# Fitting a minibinder to nitrogen regulatory protein P-II

This site on nitrogen regulatory protein P-II from Vallitalea poses a mixed chemical problem. Its strands carry many greasy side chains, a neighbouring helix bears acidic ones, and polar backbone groups run among them. A binder has to cover the oily surface without crowding it or leaving buried polar groups unpaired.

Every structure and effect here is computed rather than measured, with outcomes drawn from how a model rates each predicted interface.

Target sequence: MLNCKYILFIVINDVKKSKSVKKKLADLGISRYTVIDTFGLSAIEGCNAKISSKMFNYMNNPDNKKYNKTIFVALPTEEAAISVMDEIEIILDLNSDKTGKGIMFTVPIYKSHGIRI

Starting binder: SPEYEVEARPPVRAGGSSRLESLAAAHNIVYQASQSGELDEDLRALFRRIAEKLAERIEEELN

Computed backbone of the complex, before any changes:
Amino acid sequence: MLNCKYILFIVINDVKKSKSVKKKLADLGISRYTVIDTFGLSAIEGCNAKISSKMFNYMNNPDNKKYNKTIFVALPTEEAAISVMDEIEIILDLNSDKTGKGIMFTVPIYKSHGIRI
Amino acid sequence: SPEYEVEARPPVRAGGSSRLESLAAAHNIVYQASQSGELDEDLRALFRRIAEKLAERIEEELN
Repeated sequence: MLNCKYILFIVINDVKKSKSVKKKLADLGISRYTVIDTFGLSAIEGCNAKISSKMFNYMNNPDNKKYNKTIFVALPTEEAAISVMDEIEIILDLNSDKTGKGIMFTVPIYKSHGIRI
Repeated sequence: SPEYEVEARPPVRAGGSSRLESLAAAHNIVYQASQSGELDEDLRALFRRIAEKLAERIEEELN
């Protein structure tokens, strides 16, 4: 049974920074995470307009892609997730107005039935 | 099948992106995770449900 309440996703567009992110996770005591190869954020980076139905279909099309590394990690509290995001935000330079550096987001999990993650 | 209550709530940390762009990016990433052969089926099923909720939220923003 999963004993966590948040899944943090860390999307790294500059893949050279993935080692620095992993090192920071280790420094924070986080050794259980998953790394997958993902793509598709380039459509958002190249479009400064509001998203439309056409753009939504475009984003689900793998032919319009920029490769990135995505790390996800289960964390027990919102405070833990915020702490990790604050540290990784600096490494990825997400405080700037520039787009295309990456994205981090959390997904809260409110369990209504037992599921293992 | 098990039920999840999923809240597709940013906080999203993405330099310069609008709310809708951030939701779309999150959906794209979660959807790709839901299709990964490297993950077990329980986790893929969870990610599919999260992606469905994100897609519903995005459709609401677009309409």

The 63-residue binder has two short strands followed by two helices. Each design alters the reference, meaning the best variant so far, and is compared with it. Changes carry forward only when a design becomes the new reference. Target residues are labelled as such, and all others belong to the binder.

## Design 1: L62M

Near the end of the second helix, L62 rests on target I51 and S52. What does a more flexible methionine do here?

Result: Predicted affinity is about the same. M62 only grazes target S52, which suggests that the leucine's contacts contribute little.

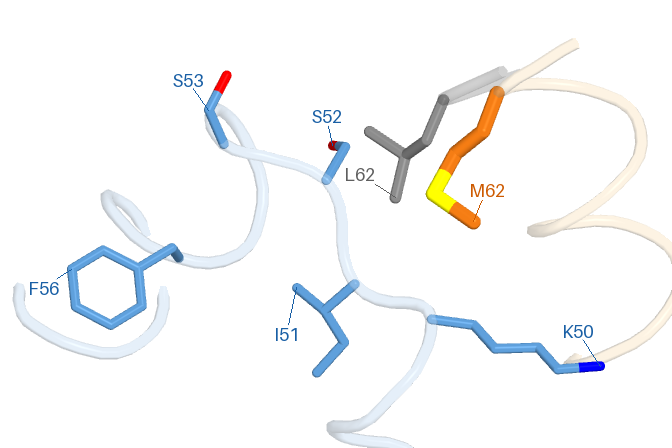
L62M near target I51 and S52, with the old side chain gray, the new one orange and target residues blue. In every panel, a dashed line is a polar contact in that particular model; the text follows the consensus of the predictions, so the two can differ.

## Design 2: Q32I+I58M

In the first helix, Q32 lies against target T38 and F39 and hydrogen-bonds to the latter's backbone. I58, in the second, has no regular partner. How do isoleucine and methionine compare?

Result: The modelled interface holds level. I32 meets target T38 and A43, and M58 reaches target M55 and M59. Both position 32 and N28 lose their bonds to target F39, but new contacts may compensate.

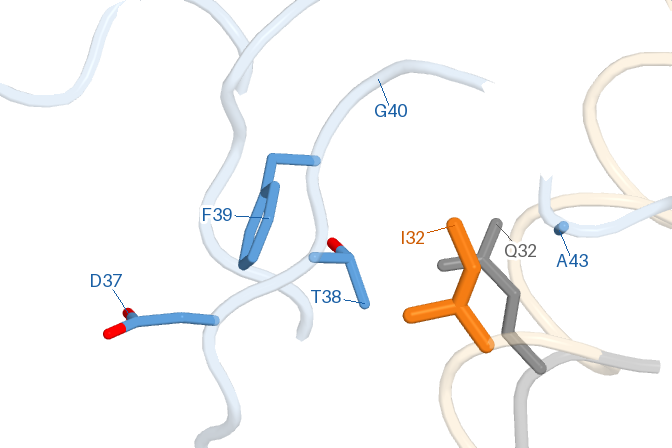
Q32I beside target T38, F39 and A43.

## Design 3: E3D+H27L

E3, in the opening loop, brushes target S112, while H27 in the first helix makes no lasting contact. Do a shorter acid and a leucine matter?

Result: Predicted binding hardly moves. D3 contacts target K111 and H113, and L27 finds target M59, so added contacts need not mean a better design.

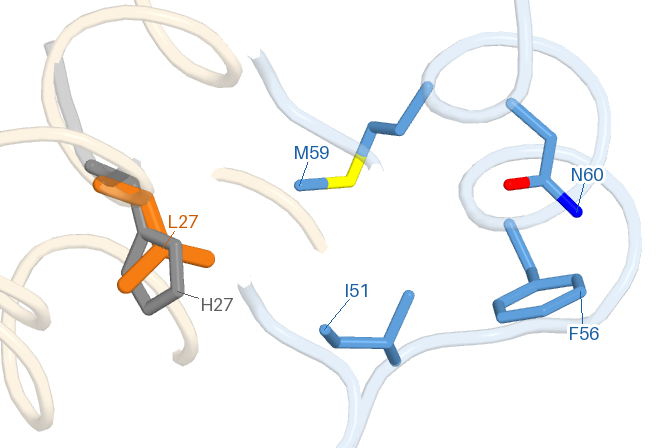
H27L with target I51, F56 and M59.

## Design 4: V12L+G15E+V30Y

V12 in the second strand touches target I103, G15 skims the target loop around L94 and K98, and V30 in the first helix sits on target F9 and F105. What if all three grow?

Result: Predicted affinity falls sharply, and the binder can no longer be placed with confidence. Crowding or a poorly accommodated polar group is plausible, but there are no reliable contacts to examine and no single change can be blamed.

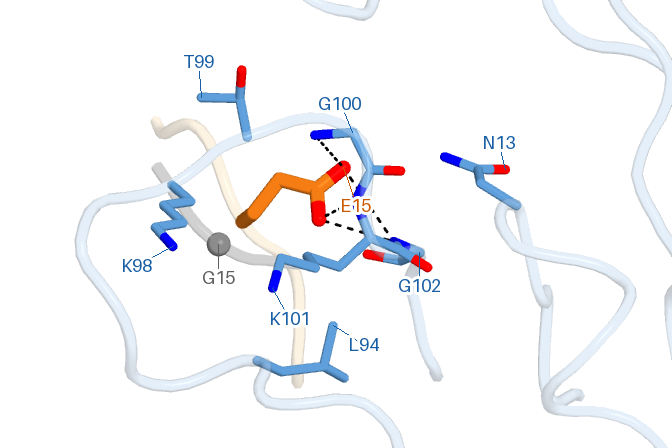
G15E and the target loop around L94, K98 and T99.

## Design 5: L20V+E21T+Q32L

In the first helix, L20 and E21 lack consistent partners, whereas Q32 engages target T38 and F39. How do valine, threonine and leucine fare?

Result: The combination is expected to hurt. T21 gains target Y58, while L32 keeps target T38 but loses the hydrogen bond. Q32I gave up that bond without a net penalty, so side-chain shape or the accompanying changes probably matter too.

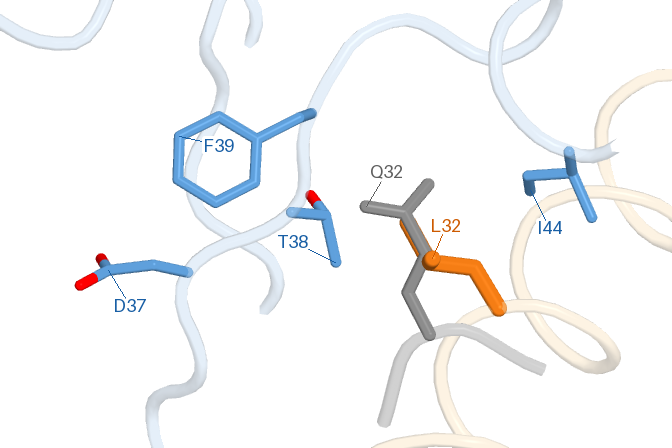
Q32L near target T38, F39 and I44.

## Design 6: A14V

A14, in the second strand, leans on target I103. Does a branched side chain make a difference?

Result: Predicted affinity stays much as it was. V14 touches the same residue, so the extra carbons appear to fit without finding anything new.

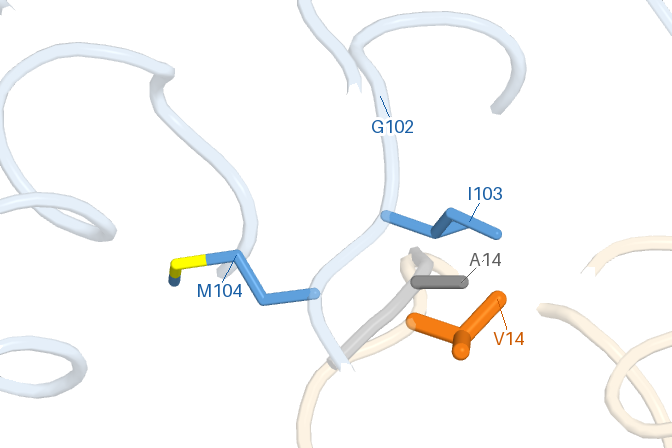
A14V alongside target G102, I103 and M104.

## Design 7: E7Q+I29L

E7, in the first strand, hydrogen-bonds to target Y110. I29, in the first helix, nestles among target V11, T38, T70 and F105. What follows from removing a charge and moving a branch?

Result: The modelled interface deteriorates badly. Q7 trades its hydrogen bond for contact with target P108, and L29 loses target T70 and F105. Leucine branches farther from the backbone than isoleucine and may fit this pocket poorly, although E7Q could share the responsibility.

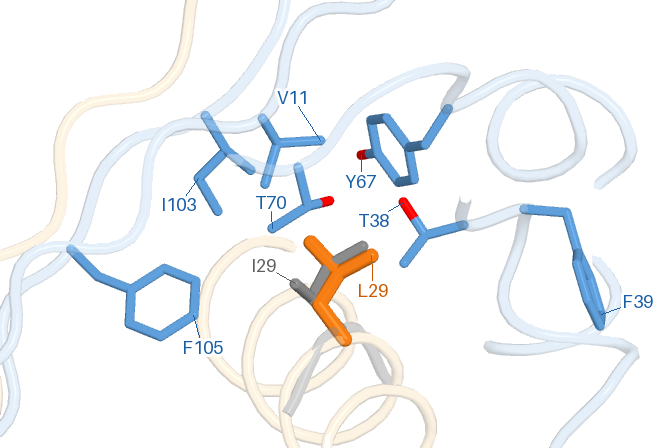
I29L among target V11, T38, T70 and F105.

## Design 8: A33F+L39Q+L43V

A33, in the first helix, just reaches target I36. L39 in the following loop and L43 in the second helix cover target F72, and L43 also meets target I117. How does reshaping this cluster play out?

Result: Predicted affinity is lower. F33 spreads across target F9, I36, T70 and F72, but Q39 and V43 make only glancing contacts. Replacing two leucines with a polar residue and a shorter one may cost more than the ring supplies, or the ring itself may be too bulky.

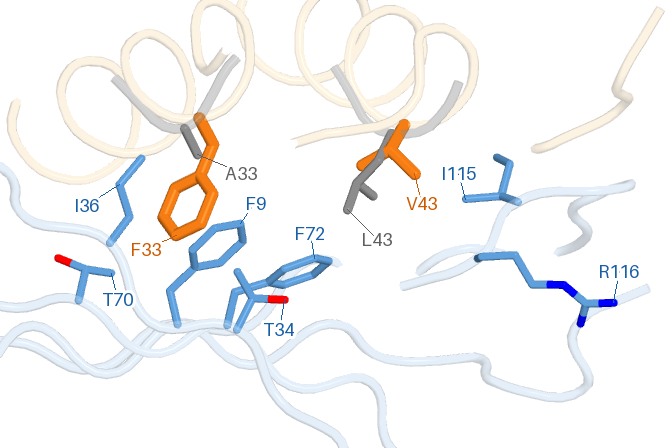
A33F+L43V with target F9, I36, F72 and I115.

## Design 9: A26M

From the first helix, A26 sets its methyl group against target F105. What does a longer side chain do there?

Result: Predicted affinity rises, and A26M enters the reference. M26 still contacts target F105, while P10 gains target F105 and T106. Flexible, polarizable methionine suits aromatic surfaces and probably covers this ring more fully than alanine.

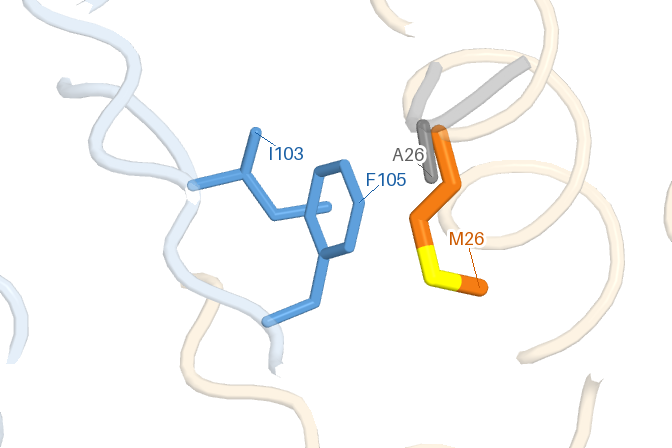
A26M next to target I103 and F105.

## Design 10: S17L

S17, in the loop before the first helix, lightly touches target T99. How does a greasy replacement behave?

Result: There is no clear shift in predicted binding. L17 finds no stable partner, and the P10 contacts and the backbone bond from E5 to target Y110 drop away at no evident cost.

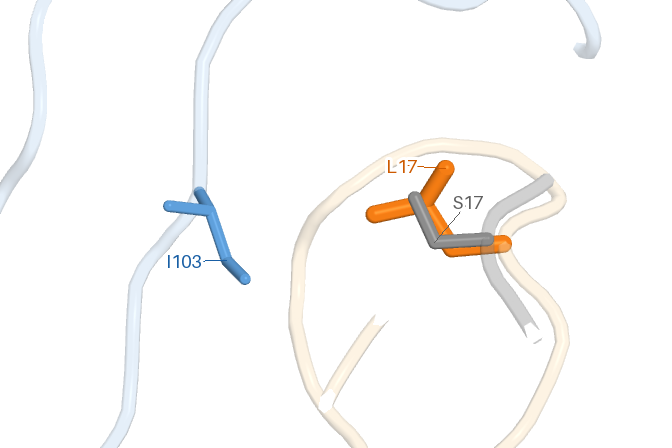
S17L shown with target I103.

## Design 11: G15V+A33L

G15 hovers by the target loop from L94 to T99, and A33 scarcely meets target I36. What happens when both gain hydrophobic bulk?

Result: The pair is predicted to boost binding and joins A26M in the reference. V15 settles against target L94, D97, K98 and T99, while L33 reaches target F9, I36 and F72. Nearby, E38 and L39 gain target I36. Better filling at either site could explain the gain.

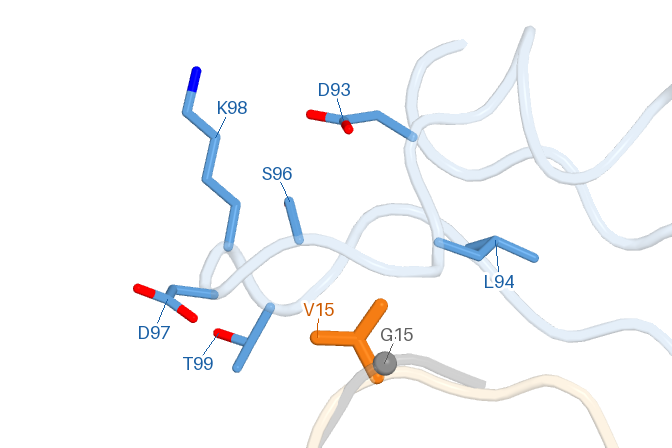
G15V with target L94, D97, K98 and T99.

## Design 12: P11I

P11, in the second strand, makes faint contact with target M85 and the target strand from M104 to T106. Proline has no backbone NH to donate. Does supplying one with isoleucine alter the picture?

Result: Predicted affinity is essentially unchanged. I11 forms backbone hydrogen bonds with target T106 and lies against target E78 and I82. These look useful, so the contacts do not explain the flat outcome.

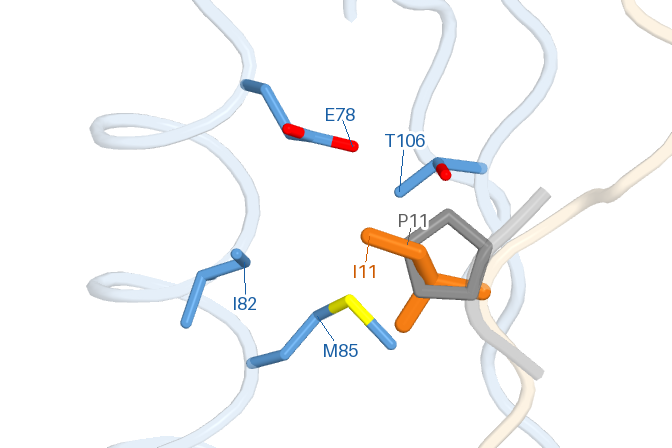
P11I near target E78, I82, M85 and T106.

## Design 13: R9K+Y31L+I58L

R9, between the strands, grazes target Y110. On the helices, Y31 brushes target E45 and G46, and I58 rests on target A49. What do a lysine and two leucines bring?

Result: The modelled interface is no better or worse. K9 and L58 have no persistent contacts, and L31 only skims target C47, suggesting that these positions are peripheral.

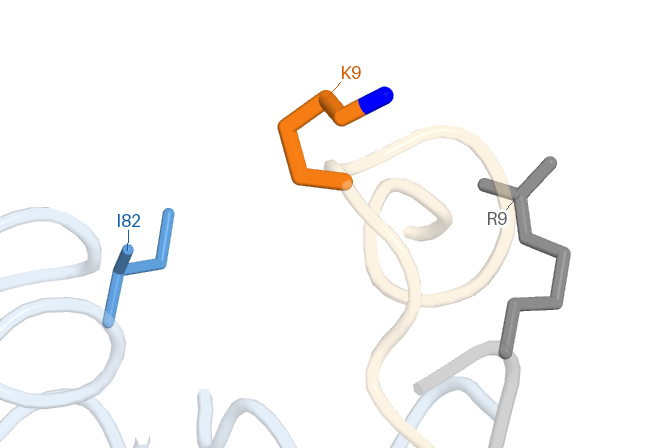
R9K with target I82, the old binder overlaid on the new pose.

## Design 14: R9K

R9 has only its light touch on target Y110. How does lysine, which keeps the positive charge, perform alone?

Result: Predicted binding is again similar. K9 has no regular partner, consistent with the arginine doing little in this reference.

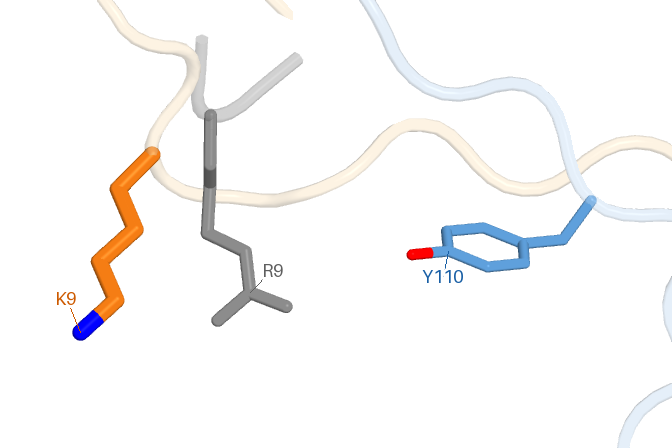
R9K shown with target Y110.

## Design 15: E5H+N28I+Q32W

In the first strand, E5 pairs its backbone with target Y110. N28 hydrogen-bonds to the target backbone at F39 and G40 and touches target L41 and I44, while Q32 also bonds to target F39. What if E5 becomes histidine and both amides turn hydrophobic?

Result: Predicted affinity is far lower. I28 and W32 find greasy neighbours, including target I44, but all those hydrogen bonds disappear. I29 also loses target T70, and L33 loses target F72. Unpaired backbone groups and a helix nudged by tryptophan are both possible causes.

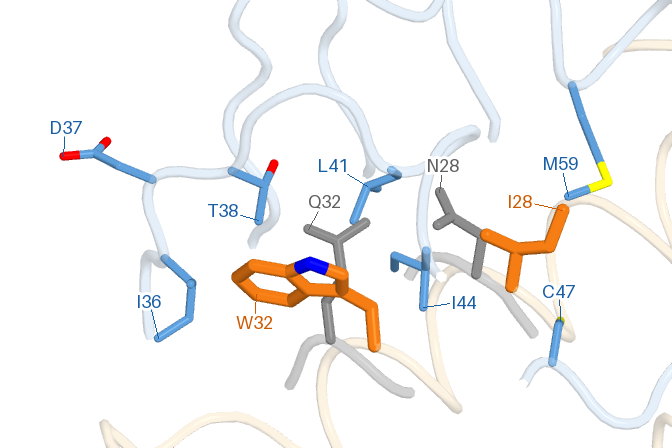
N28I+Q32W among target I36, T38, L41, I44 and M59.

## Design 16: S17L

With V15 and L33 in the reference, S17 has no consistent target contact. Does leucine act differently in this setting?

Result: The change remains neutral for predicted affinity. L17 merely brushes target I103, probably burying too little surface to count.

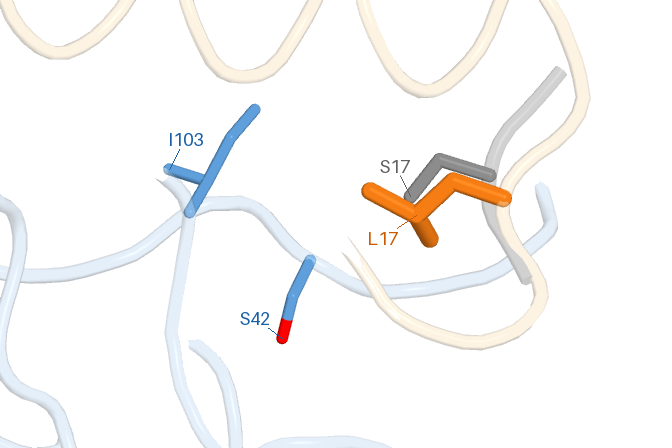
S17L with target S42 and I103.

## Design 17: P11I+V15G+S17L

P11 sits loosely by the target strand around T106, V15 contacts the target loop from L94 to T99, and S17 is unengaged. What comes of combining P11I and S17L with a return to glycine at 15?

Result: The modelled interface improves, and this becomes the reference. I11 bonds through its backbone to target T106 and contacts target E78, I82 and M85. G15 makes a backbone hydrogen bond with target L94, L17 meets target T99, and E3 pairs with the backbone of target S112.

Neither P11I nor S17L helps alone. Glycine's flexibility may let the segment settle so that they contribute, but V15G is never tested by itself, so the credit belongs to the set.

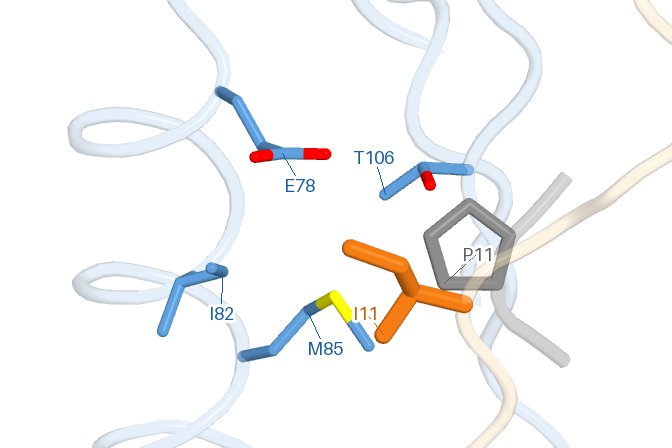
P11I beside target E78, I82, M85 and T106.

## Design 18: R13N+A25I

R13, in the second strand, forms salt bridges with target D86 and E89, lies along target M85 and pairs its backbone with target M104. A25, in the first helix, just touches target I103. How do asparagine and isoleucine compare?

Result: These changes are predicted to diminish binding. I25 gains target M55, Y58 and I103, but N13 contacts only target L94, and I11 loses its bonds to target T106. A short, neutral residue cannot replace the salt bridges, which may loosen the whole strand, though A25I could also contribute.

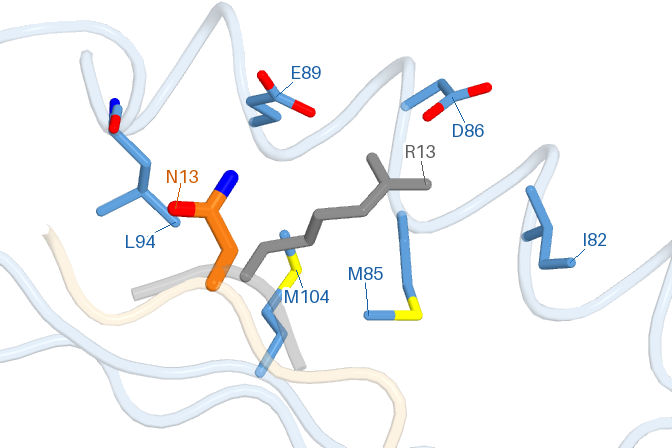
R13N with target M85, D86, E89, L94 and M104.

## What this target wants from a binder

The best overall is design 17, which differs from the start by P11I+S17L+A26M+A33L and has a much higher predicted affinity and a confidently modelled interface.

Its sequence: SPEYEVEARPIVRAGGLSRLESLAAMHNIVYQLSQSGELDEDLRALFRRIAEKLAERIEEELN

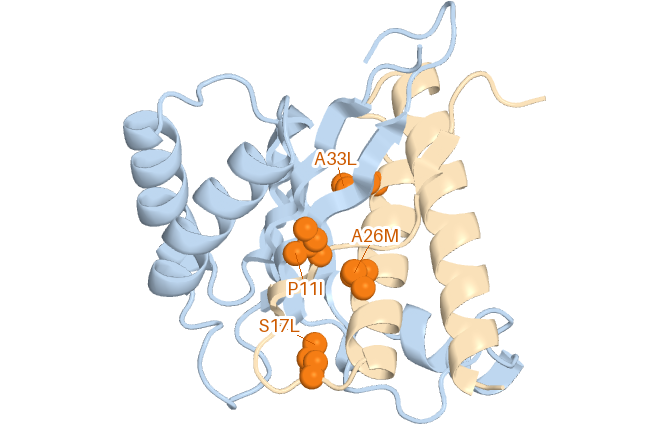
The whole final complex, with the target pale blue, the binder pale orange and side chains that differ from the start as orange spheres.

The predictions favor a closely fitted hydrophobic face over the target's strands. M26, I29, V30 and L33 cover target F9, V11, I36, T70, I103 and F105. L39, L43 and F47 gather around target F72, and L46 and I50 extend the face to target I109. Methionine at 26 has the cleanest support, as the only change expected to help on its own. Leucine at 33 is supported as part of a pair.

They also favor backbone pairing along the target's edge, through E5, E7, I11 and R13. Position 13 appears to want a long, positive side chain that reaches target D86 and E89. Isoleucine at 11, glycine at 15 and leucine at 17 are favored together. The amides at 28 and 32 suit the backbone of target F39, although one design loses those bonds without a net cost.

The predictions disfavor the combinations that enlarge 12, 15 and 30 at once, pair I29L with E7Q, or exchange the leucines at 39 and 43 while adding a ring at 33. The same goes for those carrying leucine or tryptophan at 32, or asparagine at 13. Because these changes come in groups, each is only a suspect. Positions 3, 9, 14, 27, 31, 58 and 62 tolerate the substitutions tried, but show no predicted gain from them.